# Changing a nanobody against an Imm59 family immunity protein

The target is an Imm59 family immunity protein from Lactobacillaceae.

Target sequence: MDEKSAKKIITNENLDVNWFNAHELRPYEMVISKVDGRYAVFGTDERAGVWGLITKFDDEEKALDDLIKKARIKI

Starting nanobody, numbered sequentially like the target: QVQLVESGGGLVQAGGSLRLSCAASGSVSSISSMGWYRQAPGKERELVAAIGMRSPTIYYADSVKGRFTISRDNAKNTVYLQMNSLKPEDTAVYYCAAVDYIRLENYWGQGTQVTVSS

Every structure and every change in binding described here was computed by a model; none was measured in an experiment.

## 1. L104S

On the matter of L104S, binding was predicted to suffer plainly. In the parent, the binder's L104, in CDR3, lay against the target's F42 and I54, while its backbone hydrogen-bonded to the target's K56. The model could not place the serine variant reliably, so the fate of those contacts is unknown. One possible reason is that a polar side chain suited this oily patch poorly. The parent was kept.

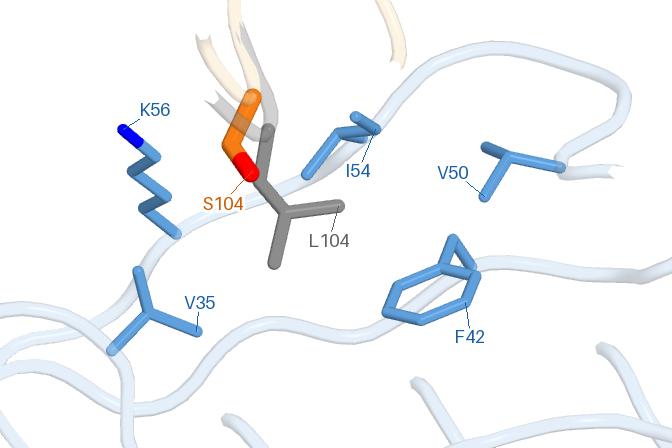
Close-up of L104S with the old side chain in gray, the new one in orange and the target's V35, F42, V50, I54 and K56 in blue. In every panel, a dashed line is a polar contact in that particular model; some don't hold up in repeat predictions, and the text doesn't count them.

## 2. G52F and D100T

Annotation for G52F with D100T: strongly affinity-reducing, by prediction. The binder's G52, in CDR2, had only a slight contact with the target's W51, and its D100, in CDR3, had an equally slight one with the target's I54. The variant's pose was too uncertain to show what replaced them. Phenylalanine is far bulkier than glycine and may have crowded the CDR2 side, but the two changes came together and neither can be blamed alone. The parent did not change.

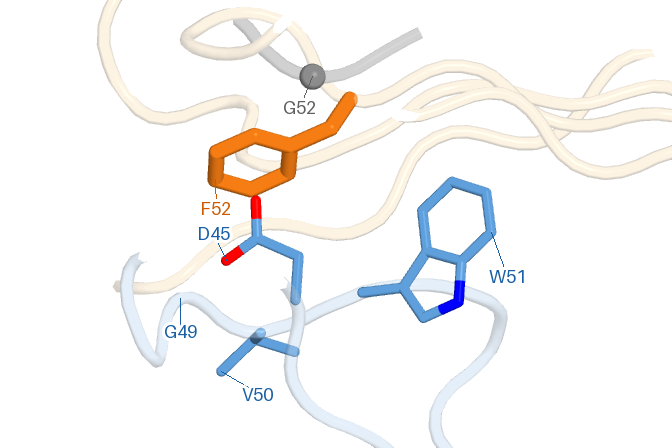
Close-up of G52F beside the target's D45, G49, V50 and W51.

## 3. N106P

Should the binder carry N106P, its affinity for the target was predicted to fall sharply. N106, in CDR3, did two jobs in the parent: it rested against the target's L53 and I54, and its side chain hydrogen-bonded to the backbone of I54. No trustworthy pose emerged for the proline variant. Proline's side chain cannot form hydrogen bonds, so the loss of that bond is a likely contributor. The next variant again started from the unchanged parent.

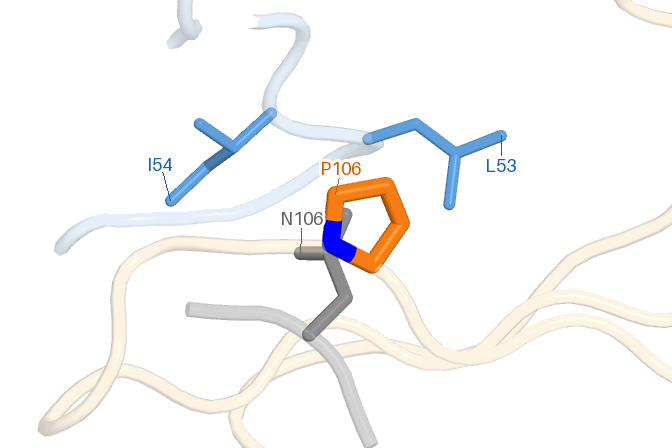
Close-up of N106P beside the target's L53 and I54.

## 4. L104Q

The outcome of L104Q was a plain loss of binding to the target, as predicted. This change returned to the CDR3 leucine that touched the target's F42 and I54 and used its backbone to hydrogen-bond with K56. Glutamine is close to leucine in size but polar, and its placement was again unreliable. As with serine, polarity beside oily target residues may have been the difficulty, though no new contacts were available to confirm it. The parent stayed in place.

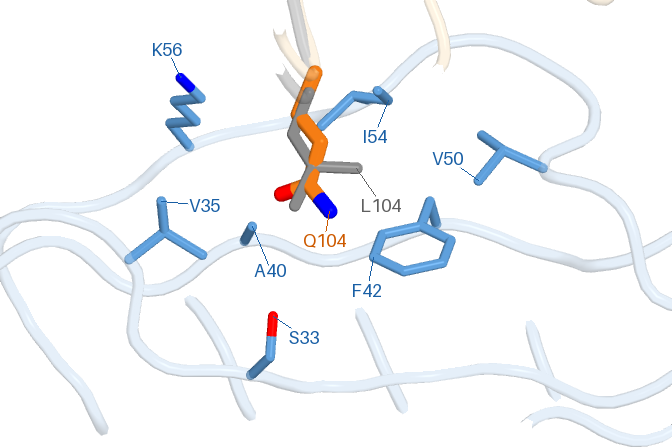
Close-up of L104Q beside the target's S33, V35, A40, F42, V50, I54 and K56.

## 5. S55N and E105W

If I had to sum up S55N with E105W in a word, it'd be worse, and by a large predicted margin. In the parent, the binder's S55, in CDR2, hydrogen-bonded to the target's D45 and sat against R47. Its E105, in CDR3, formed a salt bridge with the target's K56. Tryptophan carries no charge, so it could not have kept that salt bridge. Asparagine is polar like serine but larger. The model gave no dependable pose, and the pair does not reveal how much each change cost. The parent was retained.

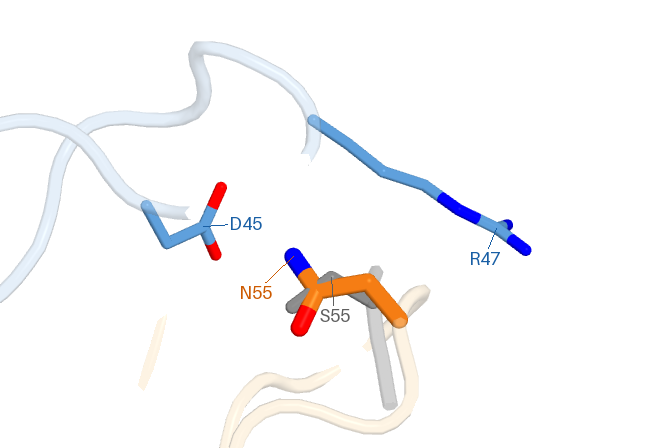
Close-up of S55N, with the variant laid onto the earlier design's pose, beside the target's D45 and R47.

## 6. T57N and D100I

The T57N and D100I substitutions together were predicted to reduce affinity for the target greatly. T57, in CDR2, had touched the target's D45 and W51 and hydrogen-bonded to E46; D100 had only grazed I54. Asparagine can also form hydrogen bonds, so a simple loss of polarity at position 57 does not explain the result. With the variant's pose unresolved and two changes made at once, the cause remained open. The parent carried on unchanged.

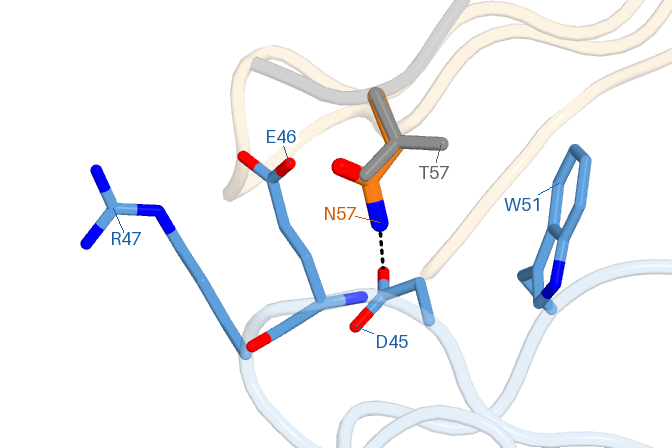
Close-up of T57N beside the target's D45, E46, R47 and W51.

## 7. G52S

On the matter of G52S, binding was predicted to improve plainly. The binder's glycine had made little more than a passing contact with the target's W51. The new serine hydrogen-bonded to the target's D45 and rested against it. A small polar side chain probably helped by adding that bond without much bulk.

Other contacts shifted too. The binder's S33 side chain gained a hydrogen bond to the backbone of the target's G52, L47 met I75, and the backbone of R54 bonded to R47. In exchange, P56 lost its contact with R47, and L104 lost F42. This variant became the new parent.

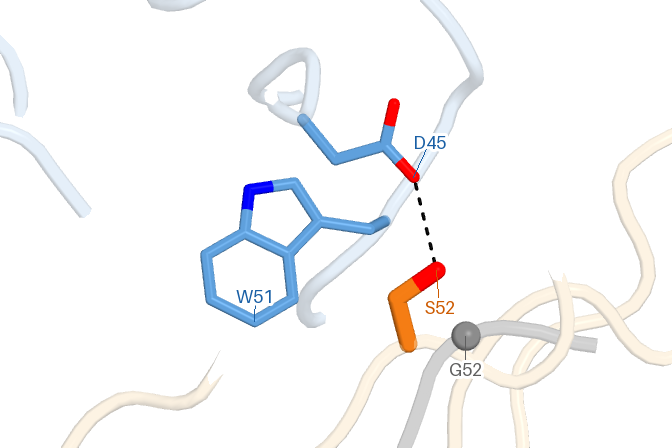
Close-up of G52S beside the target's D45 and W51.

## 8. S55G and P56T

Annotation for S55G with P56T: strongly affinity-reducing, by prediction. In the new parent, the binder's S55 hydrogen-bonded to the target's D45 and touched E46 and R47, while P56 sat against E46. Glycine kept only faint contact with those three residues. Threonine 56 gained hydrogen bonds to E46 through both its backbone and its side chain, yet the variant still fared much worse.

Contacts between the binder's L47 and the target's I75, and between R54's backbone and R47, also disappeared. The lost serine bond to D45 may have mattered, but this pair could not isolate it. The G52S parent was kept.

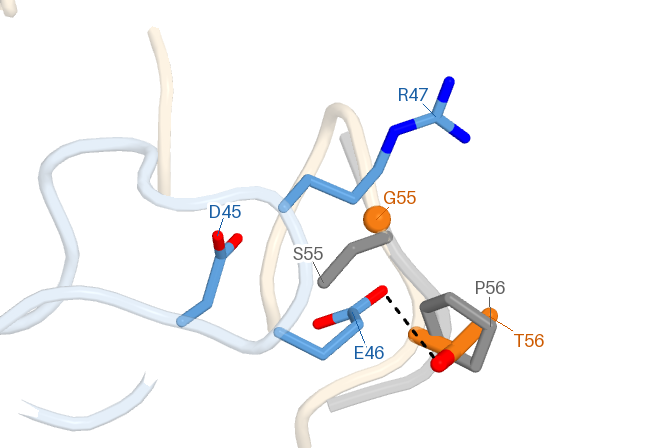
Close-up of S55G and P56T beside the target's D45, E46 and R47.

## 9. L104Q and E105Y

Should the binder carry L104Q with E105Y, its affinity for the target was predicted to fall sharply. The parent's L104 now lay against the target's V35 and I54, still with its backbone bond to K56, and E105 held its salt bridge with the same lysine. Tyrosine is normally uncharged, so it could not maintain the salt bridge, a plausible part of the cost. The pose was unreliable, however, and the two effects could not be separated. The parent remained.

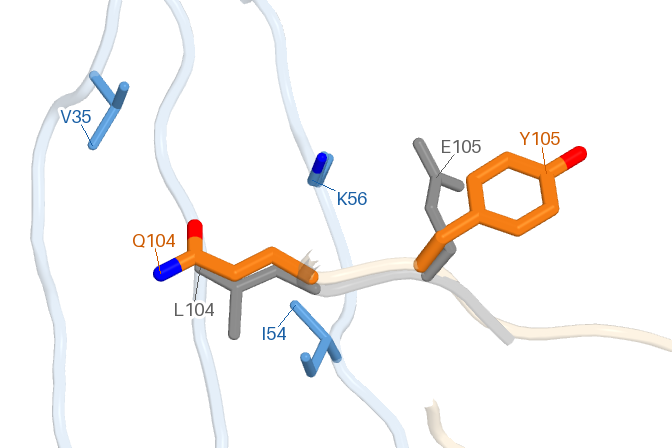
Close-up of L104Q and E105Y beside the target's V35, I54 and K56.

## 10. D100F and N106D

The outcome of D100F with N106D was a large predicted loss of binding to the target. D100 had slight contact with the target's I54. N106 touched L53 and I54 and hydrogen-bonded through its side chain to I54's backbone. Aspartate is similar in size to asparagine but negatively charged, which may have suited this spot less well. The model could not settle on a pose, and the large aromatic residue at position 100 was an equally possible cause. The parent was not replaced.

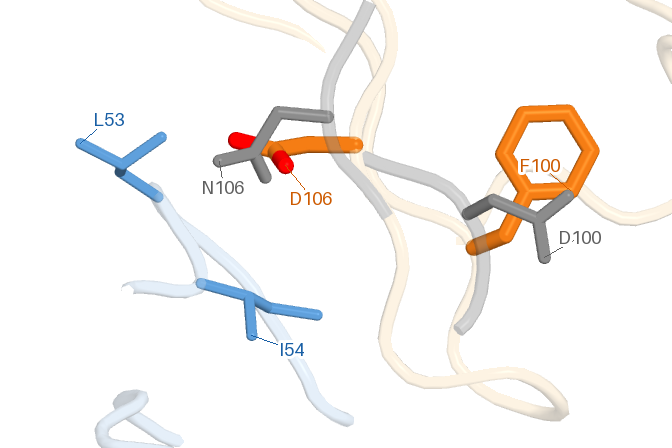
Close-up of N106D and D100F beside the target's L53 and I54.

## 11. S55G

If I had to sum up S55G in a word, it'd be worse, again by a large predicted margin. This variant tested the glycine without a change at position 56. The parent's serine had hydrogen-bonded to the target's D45 and touched E46 and R47; glycine had only faint contact with E46 and R47. Having no side-chain hydroxyl, it could not replace the bond to D45, which probably explains part of the loss.

Elsewhere, T57's backbone bond to E46 and L104's contact with V35 vanished. The change was therefore costly on its own in the model, and the parent stayed.

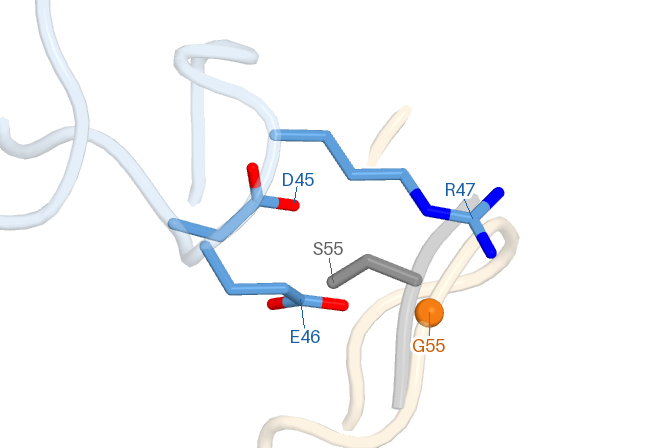
Close-up of S55G beside the target's D45, E46 and R47.

## 12. L104I

The L104I substitution was predicted to reduce affinity for the target greatly. Leucine had touched the target's V35 and I54, with a backbone hydrogen bond to K56. Isoleucine is just as oily and nearly the same size, so polarity cannot account for this result. Its different branching may have fitted poorly, but the variant had no reliable pose from which to check. The parent kept its leucine.

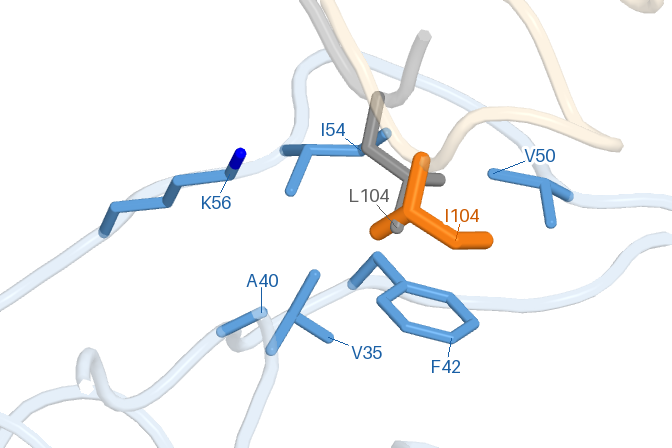
Close-up of L104I beside the target's V35, A40, F42, V50, I54 and K56.

## 13. R54Y

On the matter of R54Y, binding was predicted to suffer plainly. The binder's R54, in CDR2, met the target through a backbone hydrogen bond to R47, and tyrosine kept that bond. The differences lay elsewhere: S52 gained contact with the target's W51 and L104 with F42, while L47 lost I75 and T57's side chain lost its bond to the backbone of E46. These mixed shifts do not clearly explain the decline. The parent was kept.

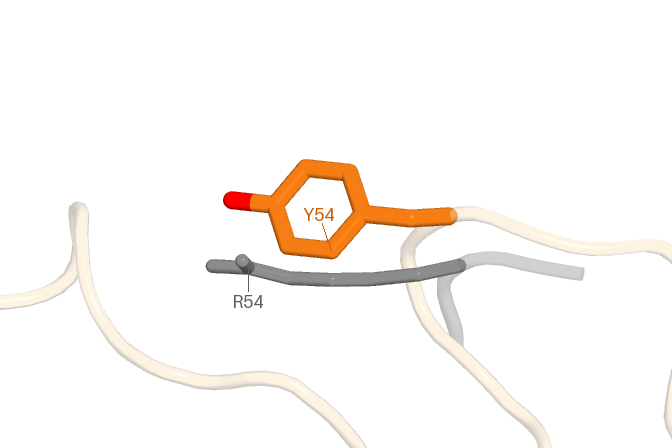
Close-up of R54Y, with no target residue close enough to be drawn.

## 14. S55K

Annotation for S55K: strongly affinity-reducing, by prediction. The parent's serine was compact, hydrogen-bonded to the target's D45 and in contact with E46 and R47. Lysine is much longer and positively charged. Although acidic residues lie nearby, its length may have been too much for a place where serine fitted closely. The pose was not dependable enough to show what lysine touched. The parent passed to the next variant unchanged.

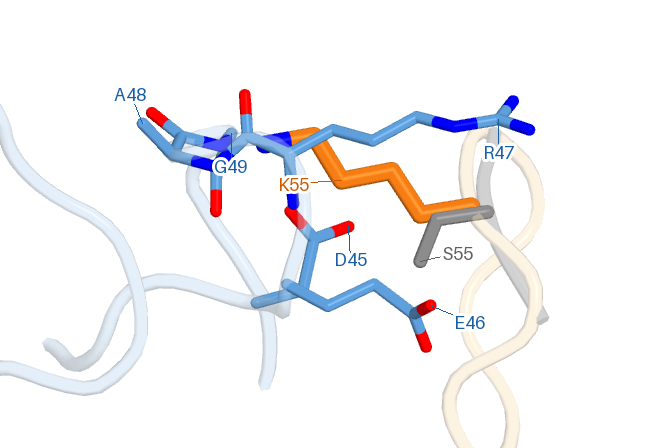
Close-up of S55K, with the variant laid onto the earlier design's pose, beside the target's D45, E46, R47, A48 and G49.

## 15. L104G

Should the binder carry L104G, its affinity for the target was predicted to rise plainly. Glycine gave up leucine's contacts with the target's V35 and I54 but kept the backbone hydrogen bond to K56. Meanwhile the binder's Y59 gained contact with I73, and V99 with the target's G52.

The leucine side chain may therefore have been dispensable here, while the backbone bond was worth keeping. The contacts do not fully explain why removing it helped. This variant became the parent.

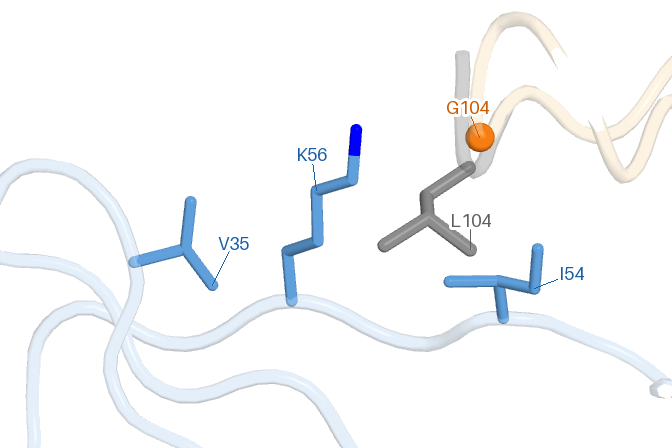
Close-up of L104G beside the target's V35, I54 and K56.

## 16. S33N and Y101D

The outcome of S33N with Y101D was a plain predicted gain in binding to the target. The binder's S33, in CDR1, had touched the target's W51 and hydrogen-bonded to the backbone of G52. Asparagine kept both contacts and added a side-chain bond to the backbone of V50. At position 101, in CDR3, aspartate still touched V50, as tyrosine had.

The binder's A50 and S52 also gained contact with W51, while Y59 lost W51 and I73, and V99 lost the target's G52. Asparagine's extra bond is a reasonable contributor, but the changes were not tested separately. This variant became the parent.

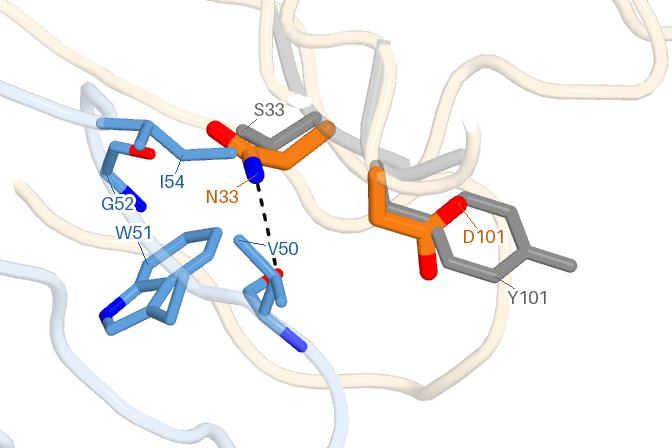
Close-up of S33N and Y101D beside the target's V50, W51, G52 and I54.

## 17. T57F

If I had to sum up T57F in a word, it'd be worse, by a large predicted margin. The parent's threonine touched the target's D45 and W51 and hydrogen-bonded to E46 through both its backbone and its side chain. Phenylalanine kept the D45 and W51 contacts and added Y28, but the bonds to E46 were gone.

The binder's S52 and S55 also lost their hydrogen bonds to D45, and P56 lost its contact with E46. Phenylalanine's side chain cannot form threonine's hydrogen bonds, so added aromatic contact probably did not repay what was lost. The parent was kept.

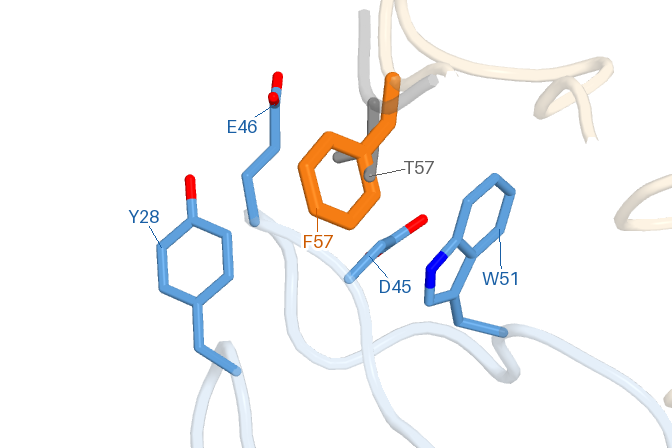
Close-up of T57F beside the target's Y28, D45, E46 and W51.

## The final design

The overall best was the variant carrying G52S, L104G, S33N and Y101D. It was predicted to bind far better than the starting nanobody, with a confidently modelled interface.

Final nanobody: QVQLVESGGGLVQAGGSLRLSCAASGSVSSISNMGWYRQAPGKERELVAAISMRSPTIYYADSVKGRFTISRDNAKNTVYLQMNSLKPEDTAVYYCAAVDDIRGENYWGQGTQVTVSS

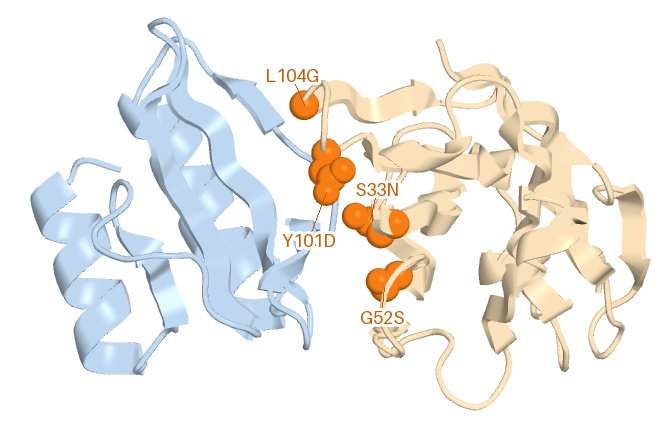
The whole final complex, with the target in pale blue, the binder in pale orange and the side chains that differ from the start as orange spheres.

## What this target wants from a binder

The predictions favor a CDR2 with small, polar side chains facing the target's D45, E46 and R47. Serine at position 52 adds a hydrogen bond to D45. Serine at 55 makes another, and both glycine and lysine there were predicted to be costly by themselves. Threonine at 57 appears valuable for its bonds to E46; phenylalanine fared badly alone, while asparagine was tried only alongside another change. Arginine at 54 was favored over tyrosine, for reasons the contacts leave unclear.

In CDR1, asparagine at 33 can hydrogen-bond to the backbone of the target's V50 and G52 while touching W51. It looks promising, but its gain came together with aspartate at 101, so the credit remains shared.

In CDR3, the predictions favor asparagine at 106, which touches L53 and I54 and bonds to I54's backbone. Proline was poor there; aspartate was tested only in a pair. Glutamate at 105 offers a salt bridge to K56, and its uncharged aromatic replacements appeared only in losing pairs. At 104, glycine was favored over leucine, and it preserves the backbone bond to K56. Serine, glutamine and isoleucine each fell short of leucine, though not all in the same parent.

The pattern to avoid is bulk or lost hydrogen bonding in the tight CDR2 contacts, and the loss of CDR3's polar anchors. Position 100 offers no firm lesson, because every change there came with another.